Designing a nanobody against Haem-NO-binding from Dyadobacter

Target sequence: MIIPLQINDTQIFMEKNLFGQDYAPESVSDQLLLQLNGIEFSDSFIEILRRTEQRANTFRRFYQEEHLEEIQLLTFLRDILQEISHLLEICPGSITYDFDDIWLQKNKAILLAILLDCLLAEIPKGNGFGKEPQIKIQCRFQYGKLEFLYGIVGDTDPLFKNLSPHCNSLIETVVRMLNGKSSFHAEENFCFELSFKNA

Starting nanobody, numbered sequentially along the chain: QVQLQESGGGLVQAGGSLRLSCAVSGIKVEFYFMYWYRQAPGKQRELVAIIVPNGGTDYADSAKGRFTISRDNTKNTVYLQMDNLKPEDTAVYYCNAGFGYDEYWGQGTQVTVSS

Modelled complex:
Amino acid sequence: MIIPLQINDTQIFMEKNLFGQDYAPESVSDQLLLQLNGIEFSDSFIEILRRTEQRANTFRRFYQEEHLEEIQLLTFLRDILQEISHLLEICPGSITYDFDDIWLQKNKAILLAILLDCLLAEIPKGNGFGKEPQIKIQCRFQYGKLEFLYGIVGDTDPLFKNLSPHCNSLIETVVRMLNGKSSFHAEENFCFELSFKNA
Amino acid sequence: QVQLQESGGGLVQAGGSLRLSCAVSGIKVEFYFMYWYRQAPGKQRELVAIIVPNGGTDYADSAKGRFTISRDNTKNTVYLQMDNLKPEDTAVYYCNAGFGYDEYWGQGTQVTVSS
Repeated sequence: MIIPLQINDTQIFMEKNLFGQDYAPESVSDQLLLQLNGIEFSDSFIEILRRTEQRANTFRRFYQEEHLEEIQLLTFLRDILQEISHLLEICPGSITYDFDDIWLQKNKAILLAILLDCLLAEIPKGNGFGKEPQIKIQCRFQYGKLEFLYGIVGDTDPLFKNLSPHCNSLIETVVRMLNGKSSFHAEENFCFELSFKNA
Repeated sequence: QVQLQESGGGLVQAGGSLRLSCAVSGIKVEFYFMYWYRQAPGKQRELVAIIVPNGGTDYADSAKGRFTISRDNTKNTVYLQMDNLKPEDTAVYYCNAGFGYDEYWGQGTQVTVSS
């Protein structure tokens, strides 16, 4: 079954300050949570969301001034996934990275990491009754556009046929905030694709 | 606080049926991987059945064709229908909920199958 995820417009939810004026939250994690209003998330997920943003801020401080708002994507994602894979009990050797040398805007890198965390959380502990999953994460950068692919390849449990409603809602919101386009396939292998502009 | 409460266990003759229930509070079962495990005396705990958030199910080889896991999101309850029970199905059956970094266990319910 193919579930198309299309988001044509970017929406920003507004809050009120002490003087009743509208403003948008500056933290990308707070903006995401605001747009997901009405969806219940565990305290653990909210903590990981905020920790991911904290890492991005700390990680950026070690870079040259000309990269103030950008992060080297592979380095950042590898750092985040080292913790996430241990917490999700995913064997480190089961994840393969195939990346161009990409510098991505900080907030977009944070959103991508959060989306990836949600995709990984869809894997049951011990992969249910299936064999250890083989996970491929690929990023290509062409013509100012990042093309992201997440796939589970090989003989995997048919439980990976669909995403949960919780994950679908989060992915739709992230794709909308990125002003991107996405597609999802699960016929032979689970495959999620996402593209968006860095600028 | 999350609670998982199993019920429906008991003594049954071989060839009989039982339906186990796992009533859940504090989380919504539709957002979690829901598992049934069992542990016979002197043996390691083994996975018997799983239902995932999207509704997919799978079973251990020893349970296929005889056991059915199901979920009622309105009652926030997970079931294990066990048919054609055999003495080797005798065990304590545990309900487990997991998703991402969260995991919760019930206290278990005894199933005893007599010959």

All structures and binding effects here are model predictions, and experiments might show something different.

1. Will D58G let the binder engage the target more strongly? D58, in CDR2, rests against target F129 and L159, close to the like-charged D157. Prediction: No, about as strongly. Glycine only grazes F129, so relief from repulsion may be offset by lost packing. The starting design remains the running best.

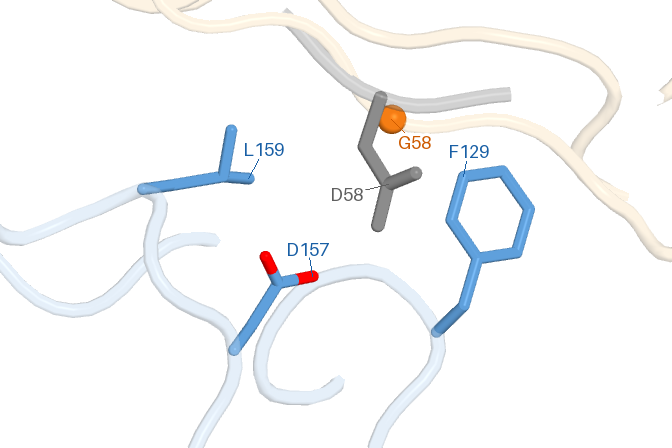
D58G near target F129, D157 and L159, with the old side chain gray, the new one orange and target residues blue. Dashes in these pictures mark polar contacts in a single prediction; the text goes by what most predictions agree on, which may be fewer bonds.

2. Will the target be bound less tightly after Y32K/D58N? Y32, in CDR1, brushes target S42, while D58 lies against F129 and L159. Prediction: Yes, far less tightly. The mutant has no reliable docked structure, leaving no contacts to show which mutation is responsible. The pair is dropped.

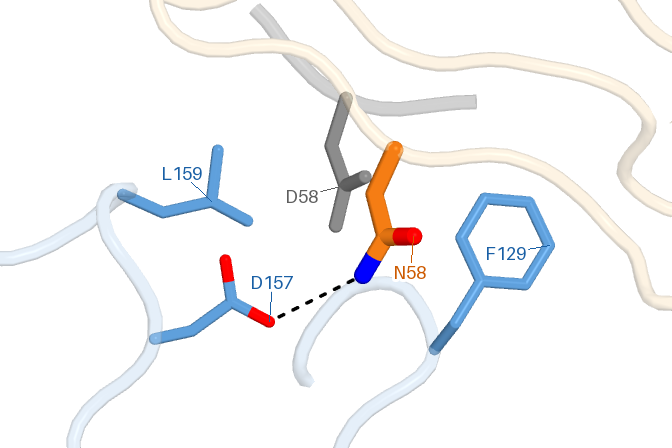
D58N with target F129, D157 and L159.

3. Say we engineer N54F/Y101E into the binder. Gain, loss, or no real change? N54, in CDR2, hydrogen-bonds to the backbone of target N162. Y101, in CDR3, lies against target S44, I48, L87 and L88 and hydrogen-bonds to D117. Prediction: A large loss. No dependable binding arrangement emerges, and this mutant cannot separate the two effects. Neither mutation is kept.

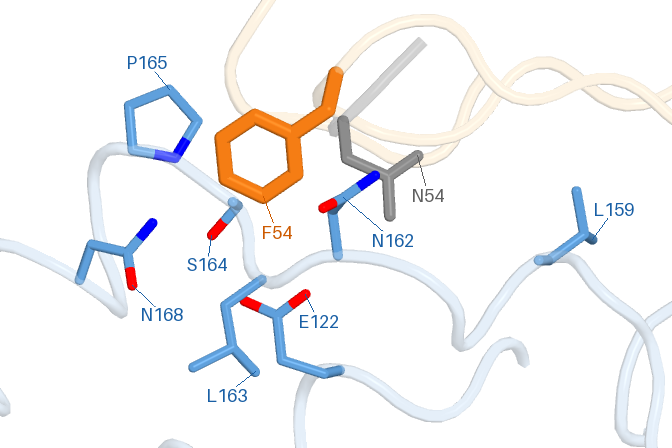
N54F, overlaid on the earlier design's pose, near target N162, L163 and S164.

4. Is V52A worth making? V52, in CDR2, presses against target L159. Prediction: Probably, yes; binding improves. Alanine hardly reaches L159, and binder I50 trades contact with target P124 for G128. A smaller side chain may let CDR2 settle more comfortably, though the contacts do not clearly explain the gain. V52A joins the running best.

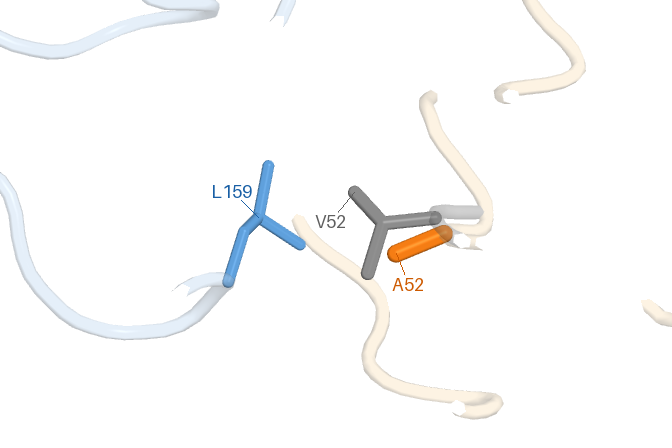
V52A beside target L159.

5. Will P53G strengthen the binder's hold? P53, in CDR2, sits against target S164. Prediction: No, the hold is about the same. Glycine skims target S164 and P165. Binder E103 gains a salt bridge to target K125 while binder Y101 loses L88 and D117, changes that may cancel. P53 stays.

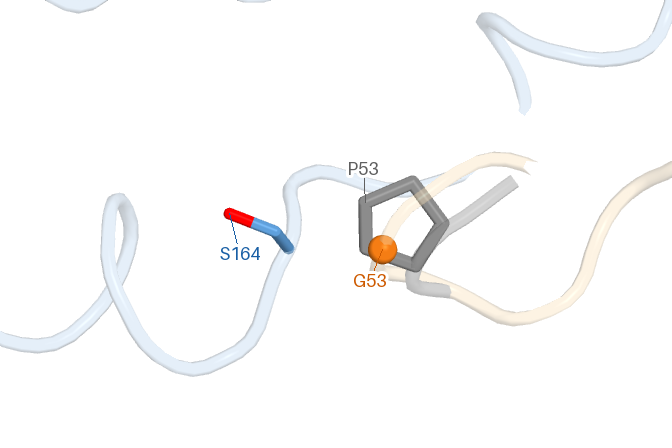
P53G beside target S164.

6. Will the target be held less tightly after D58N alone? In the running best, D58 packs only against target F129. Prediction: No, more tightly. Asparagine keeps F129, reaches L159 and hydrogen-bonds to target D157. Binder Y37 and E103 also engage target K125, although Y101 loses L88. Replacing an acid with a similarly sized hydrogen-bond donor probably suits the neighboring D157. D58N is carried forward, and its gain points to Y32K as the likely problem in mutant 2.

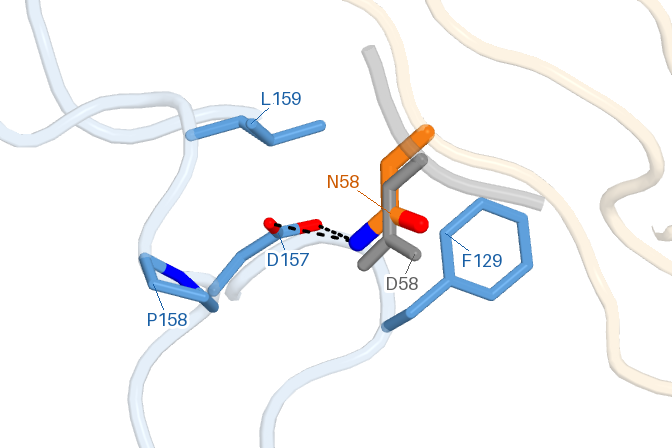
D58N with target F129, D157, P158 and L159.

7. Suppose we introduce Y35I/Y104K. Gain, loss, or no real change? Y35, in CDR1, packs against target K125 and hydrogen-bonds to its backbone; Y104, in CDR3, has no lasting target contact. Prediction: A large loss. The mutant cannot be placed on the target with confidence. Isoleucine cannot form tyrosine's hydrogen bond, a plausible cause, but Y104K may contribute. Both are discarded.

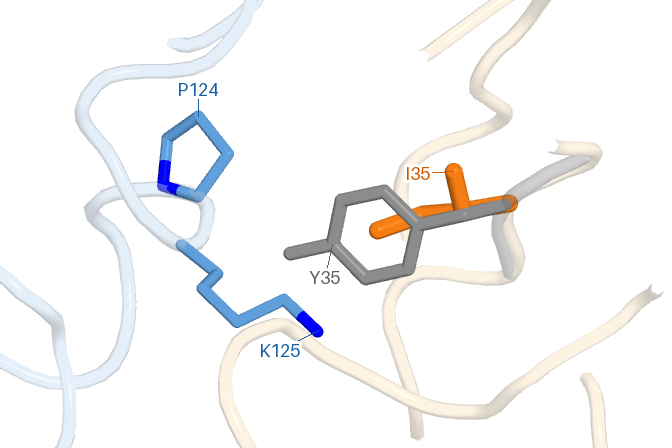
Y35I, overlaid on the earlier design's pose, near target P124 and K125.

8. Is Y59G/F99Y worth trying? Y59, in CDR2, lightly touches target F129, and F99, in CDR3, lies against target A121 and E122. Prediction: Probably, yes; binding gains. G59 still only brushes F129, while Y99 preserves the ring's packing and adds a hydrogen bond to E122. The hydroxyl is a plausible source of the gain, but neither mutation is tested alone. Both enter the running best.

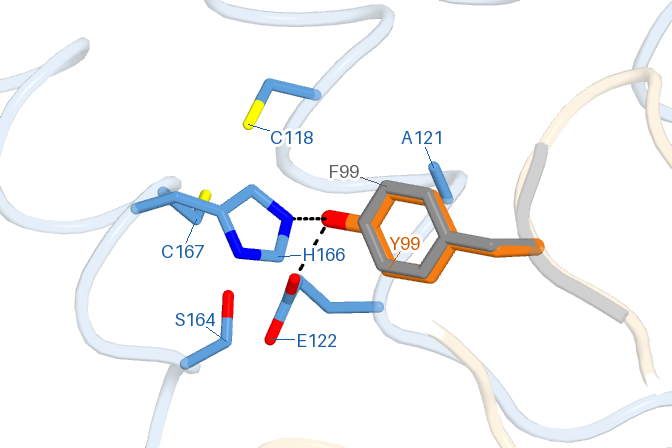
F99Y near target A121, E122 and H166.

9. Will Y101E alone let the binder engage more strongly? Y101 now nestles among target helix residues I48, R51, E83, I84 and L87. Prediction: No, about as strongly. Glutamate retains I48 and L87 and forms a salt bridge with R51, but sits near the acidic E83 and D117. Binder Y32 and D102 add hydrogen bonds to the target backbone. These effects may balance, and Y101 stays. N54F becomes the likelier culprit in mutant 3, although the background has changed.

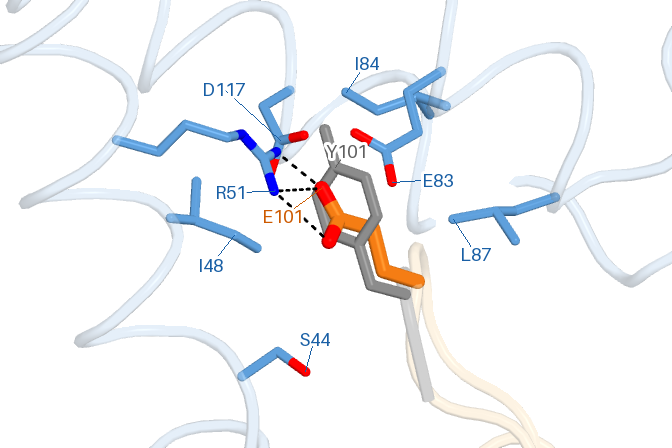
Y101E among target I48, R51, E83, L87 and D117.

10. Will the target be bound less tightly after F33W/Y35D? In CDR1, F33 covers target E122, I123 and P124, and Y35 holds the K125 backbone. Prediction: Yes, much less tightly. W33 touches P124 and L159 instead, D35 makes no stable contact, and binder N96 loses its hydrogen bond to K125. A weakened grip on this target loop probably matters, though the blame cannot be divided. The running best is unchanged.

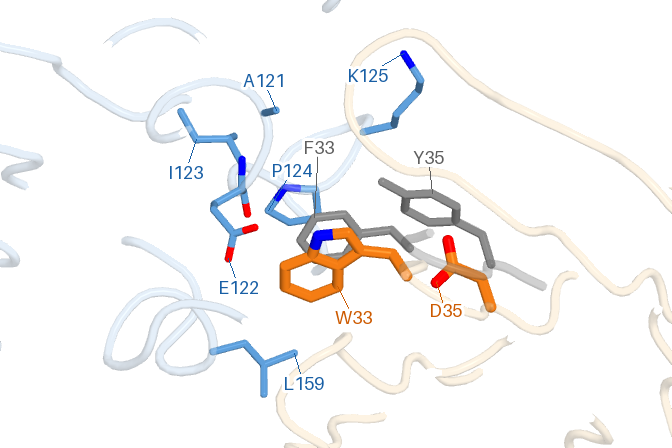
F33W/Y35D beside target E122, I123, P124, K125 and L159.

11. Say we put F31T into the binder. Gain, loss, or no real change? F31, in CDR1, leans on target E40 and H166. Prediction: No real change. Threonine keeps only a glancing contact with H166, suggesting that the ring contributes little. F31 is retained.

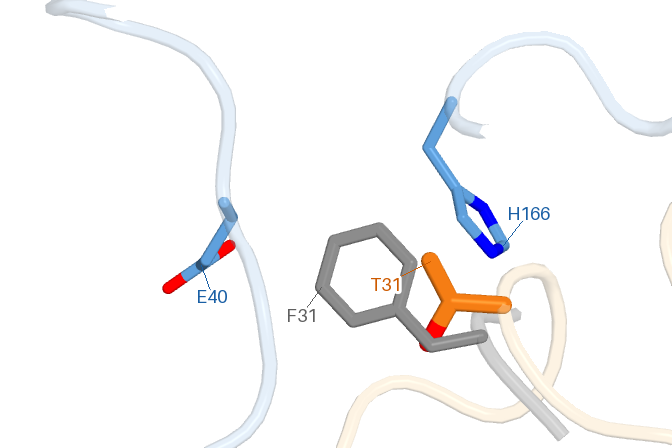
F31T with target E40 and H166.

12. What about G59K, is it worthwhile? G59, in CDR2, just brushes target F129. Prediction: Not for binding; no change is expected. Lysine makes the same faint contact, apparently finding no partner for its charge. G59 stays.

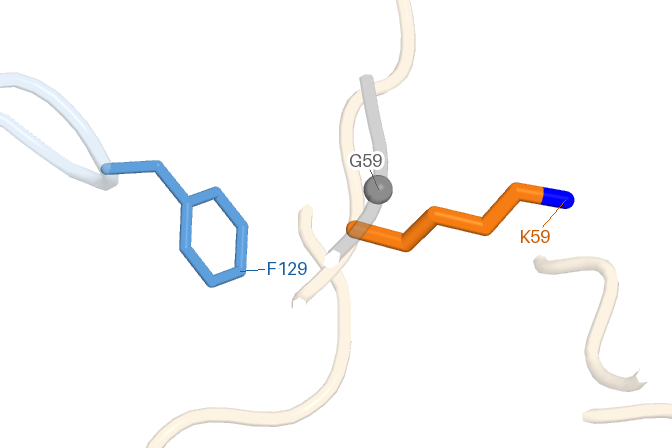
G59K near target F129.

13. Will Y35T let the binder engage the target more strongly? Y35 supplies CDR1's packing and backbone hydrogen bond to target K125. Prediction: No, less strongly. Threonine has no persistent target contact, and binder N96, I50 and N58 lose contacts with K125, G128 and L159, respectively. Like isoleucine and aspartate, threonine is probably too short to do tyrosine's job, despite its hydroxyl. Y35 is kept.

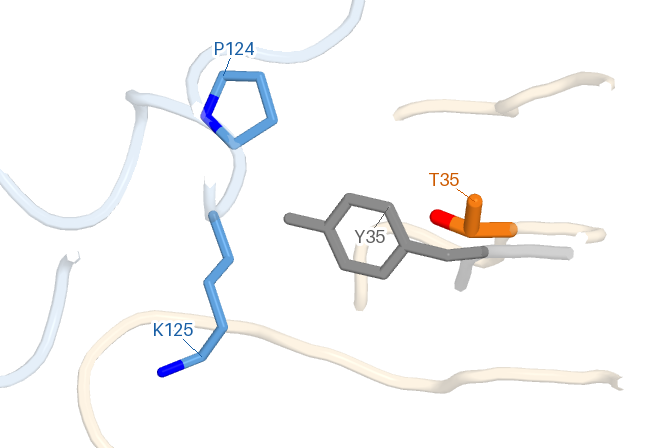
Y35T near target P124 and K125.

14. Will the target be held less tightly after D102A? D102, in CDR3, now only skims target S42 and S44. Prediction: No, about equally tightly. Alanine grazes S44, and binder Y101 picks up target E47. The acid seems dispensable here, but removing it brings no advantage, so D102 remains.

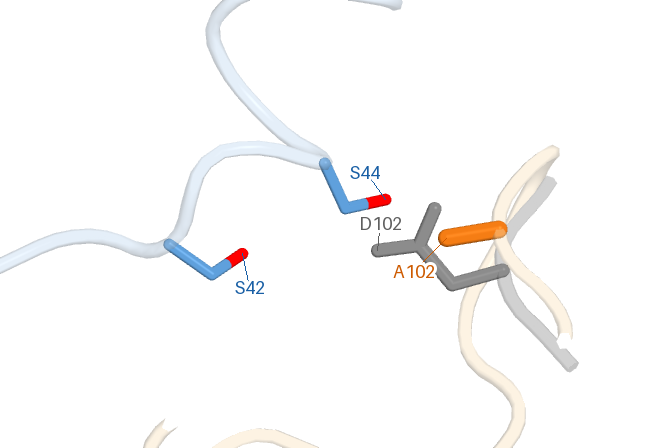
D102A with target S42 and S44.

15. Suppose we make F33V. Gain, loss, or no real change? The CDR1 ring of F33 lies across target E122, I123 and P124. Prediction: A large loss. Valine makes no steady contact, binder Y35 and N96 lose contacts with target K125, and Y101 loses E83. Valine is hydrophobic but probably too small to fill the space and support its neighbors. F33 stays.

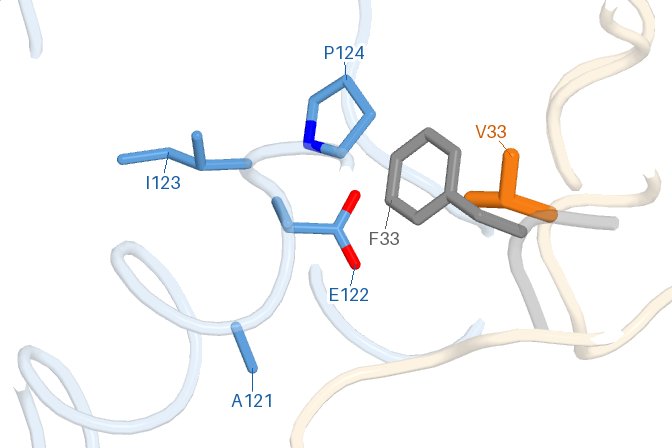
F33V near target A121, E122, I123 and P124.

16. Is K28T/N58K worth it? K28, in CDR1, forms a salt bridge with target E40. N58 packs against target F129 and L159 and hydrogen-bonds to D157. Prediction: Not for binding, which stays about the same. T28 loses E40, while K58 keeps F129, loses L159 and forms a salt bridge with D157. Binder N96 and E103 also lose some contact with target K125. The new charge pair may offset the losses, or each mutation may matter little. Neither is adopted.

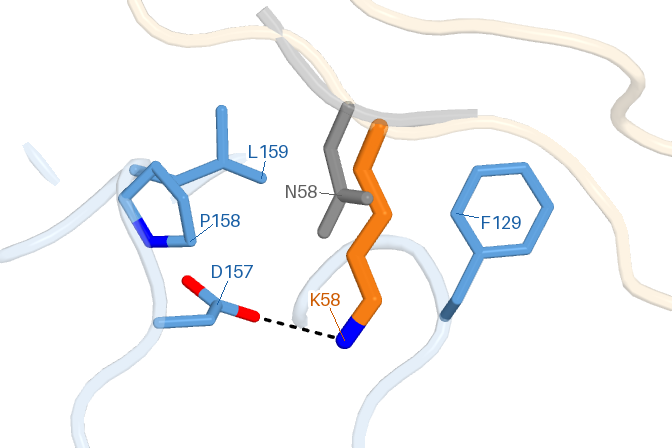
N58K with target F129, D157, P158 and L159.

17. Will G59R let the binder engage more strongly? G59 has only its slight CDR2 contact with target F129. Prediction: No, about as strongly. Arginine, like lysine, merely brushes F129, suggesting that this side chain lies outside the main interface. G59 remains.

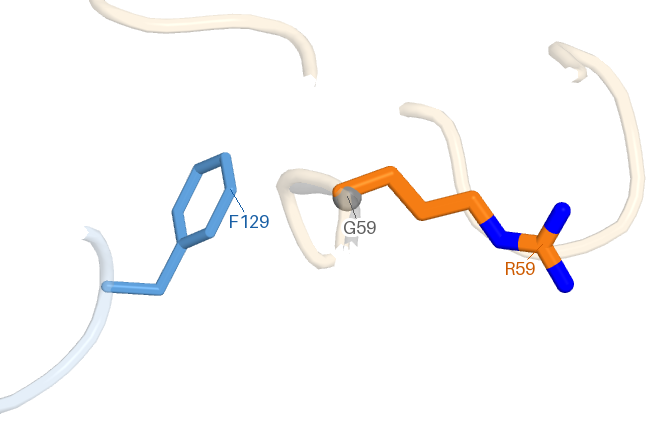
G59R near target F129.

The best design overall is mutant 8, carrying V52A/Y59G/D58N/F99Y. It is predicted to bind far better than the starting nanobody, with a confidently modelled interface.

Final sequence: QVQLQESGGGLVQAGGSLRLSCAVSGIKVEFYFMYWYRQAPGKQRELVAIIAPNGGTNGADSAKGRFTISRDNTKNTVYLQMDNLKPEDTAVYYCNAGYGYDEYWGQGTQVTVSS

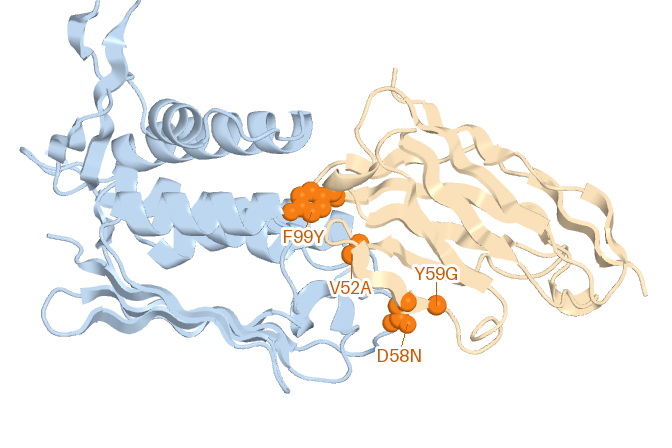
The final complex, with the target pale blue, the binder pale orange and side chains that differ from the start as orange spheres.

What does this target want from a binder? Above all, the predictions favor an aromatic grip on target E122 through K125: phenylalanine at binder position 33 for packing, and tyrosine at 35 to reach the K125 backbone. Binder Y37, N96 and E103 also surround K125. Beside target F129, D157 and L159, where binder L47 and I50 provide hydrophobic packing, they favor a small residue at 52 and a hydrogen-bond donor such as asparagine at 58. Tyrosine at 99 appears to suit target E122, though its gain comes together with Y59G.

Binder position 101 meets the target's helices and accepts either tyrosine or glutamate, while positions 31, 53, 59 and 102 tolerate the replacements tried. The predictions argue against shortening binder F33 or Y35 and against placing an acid beside target D157. Less certainly, since the evidence comes from paired mutations, they also favor avoiding Y32K and N54F.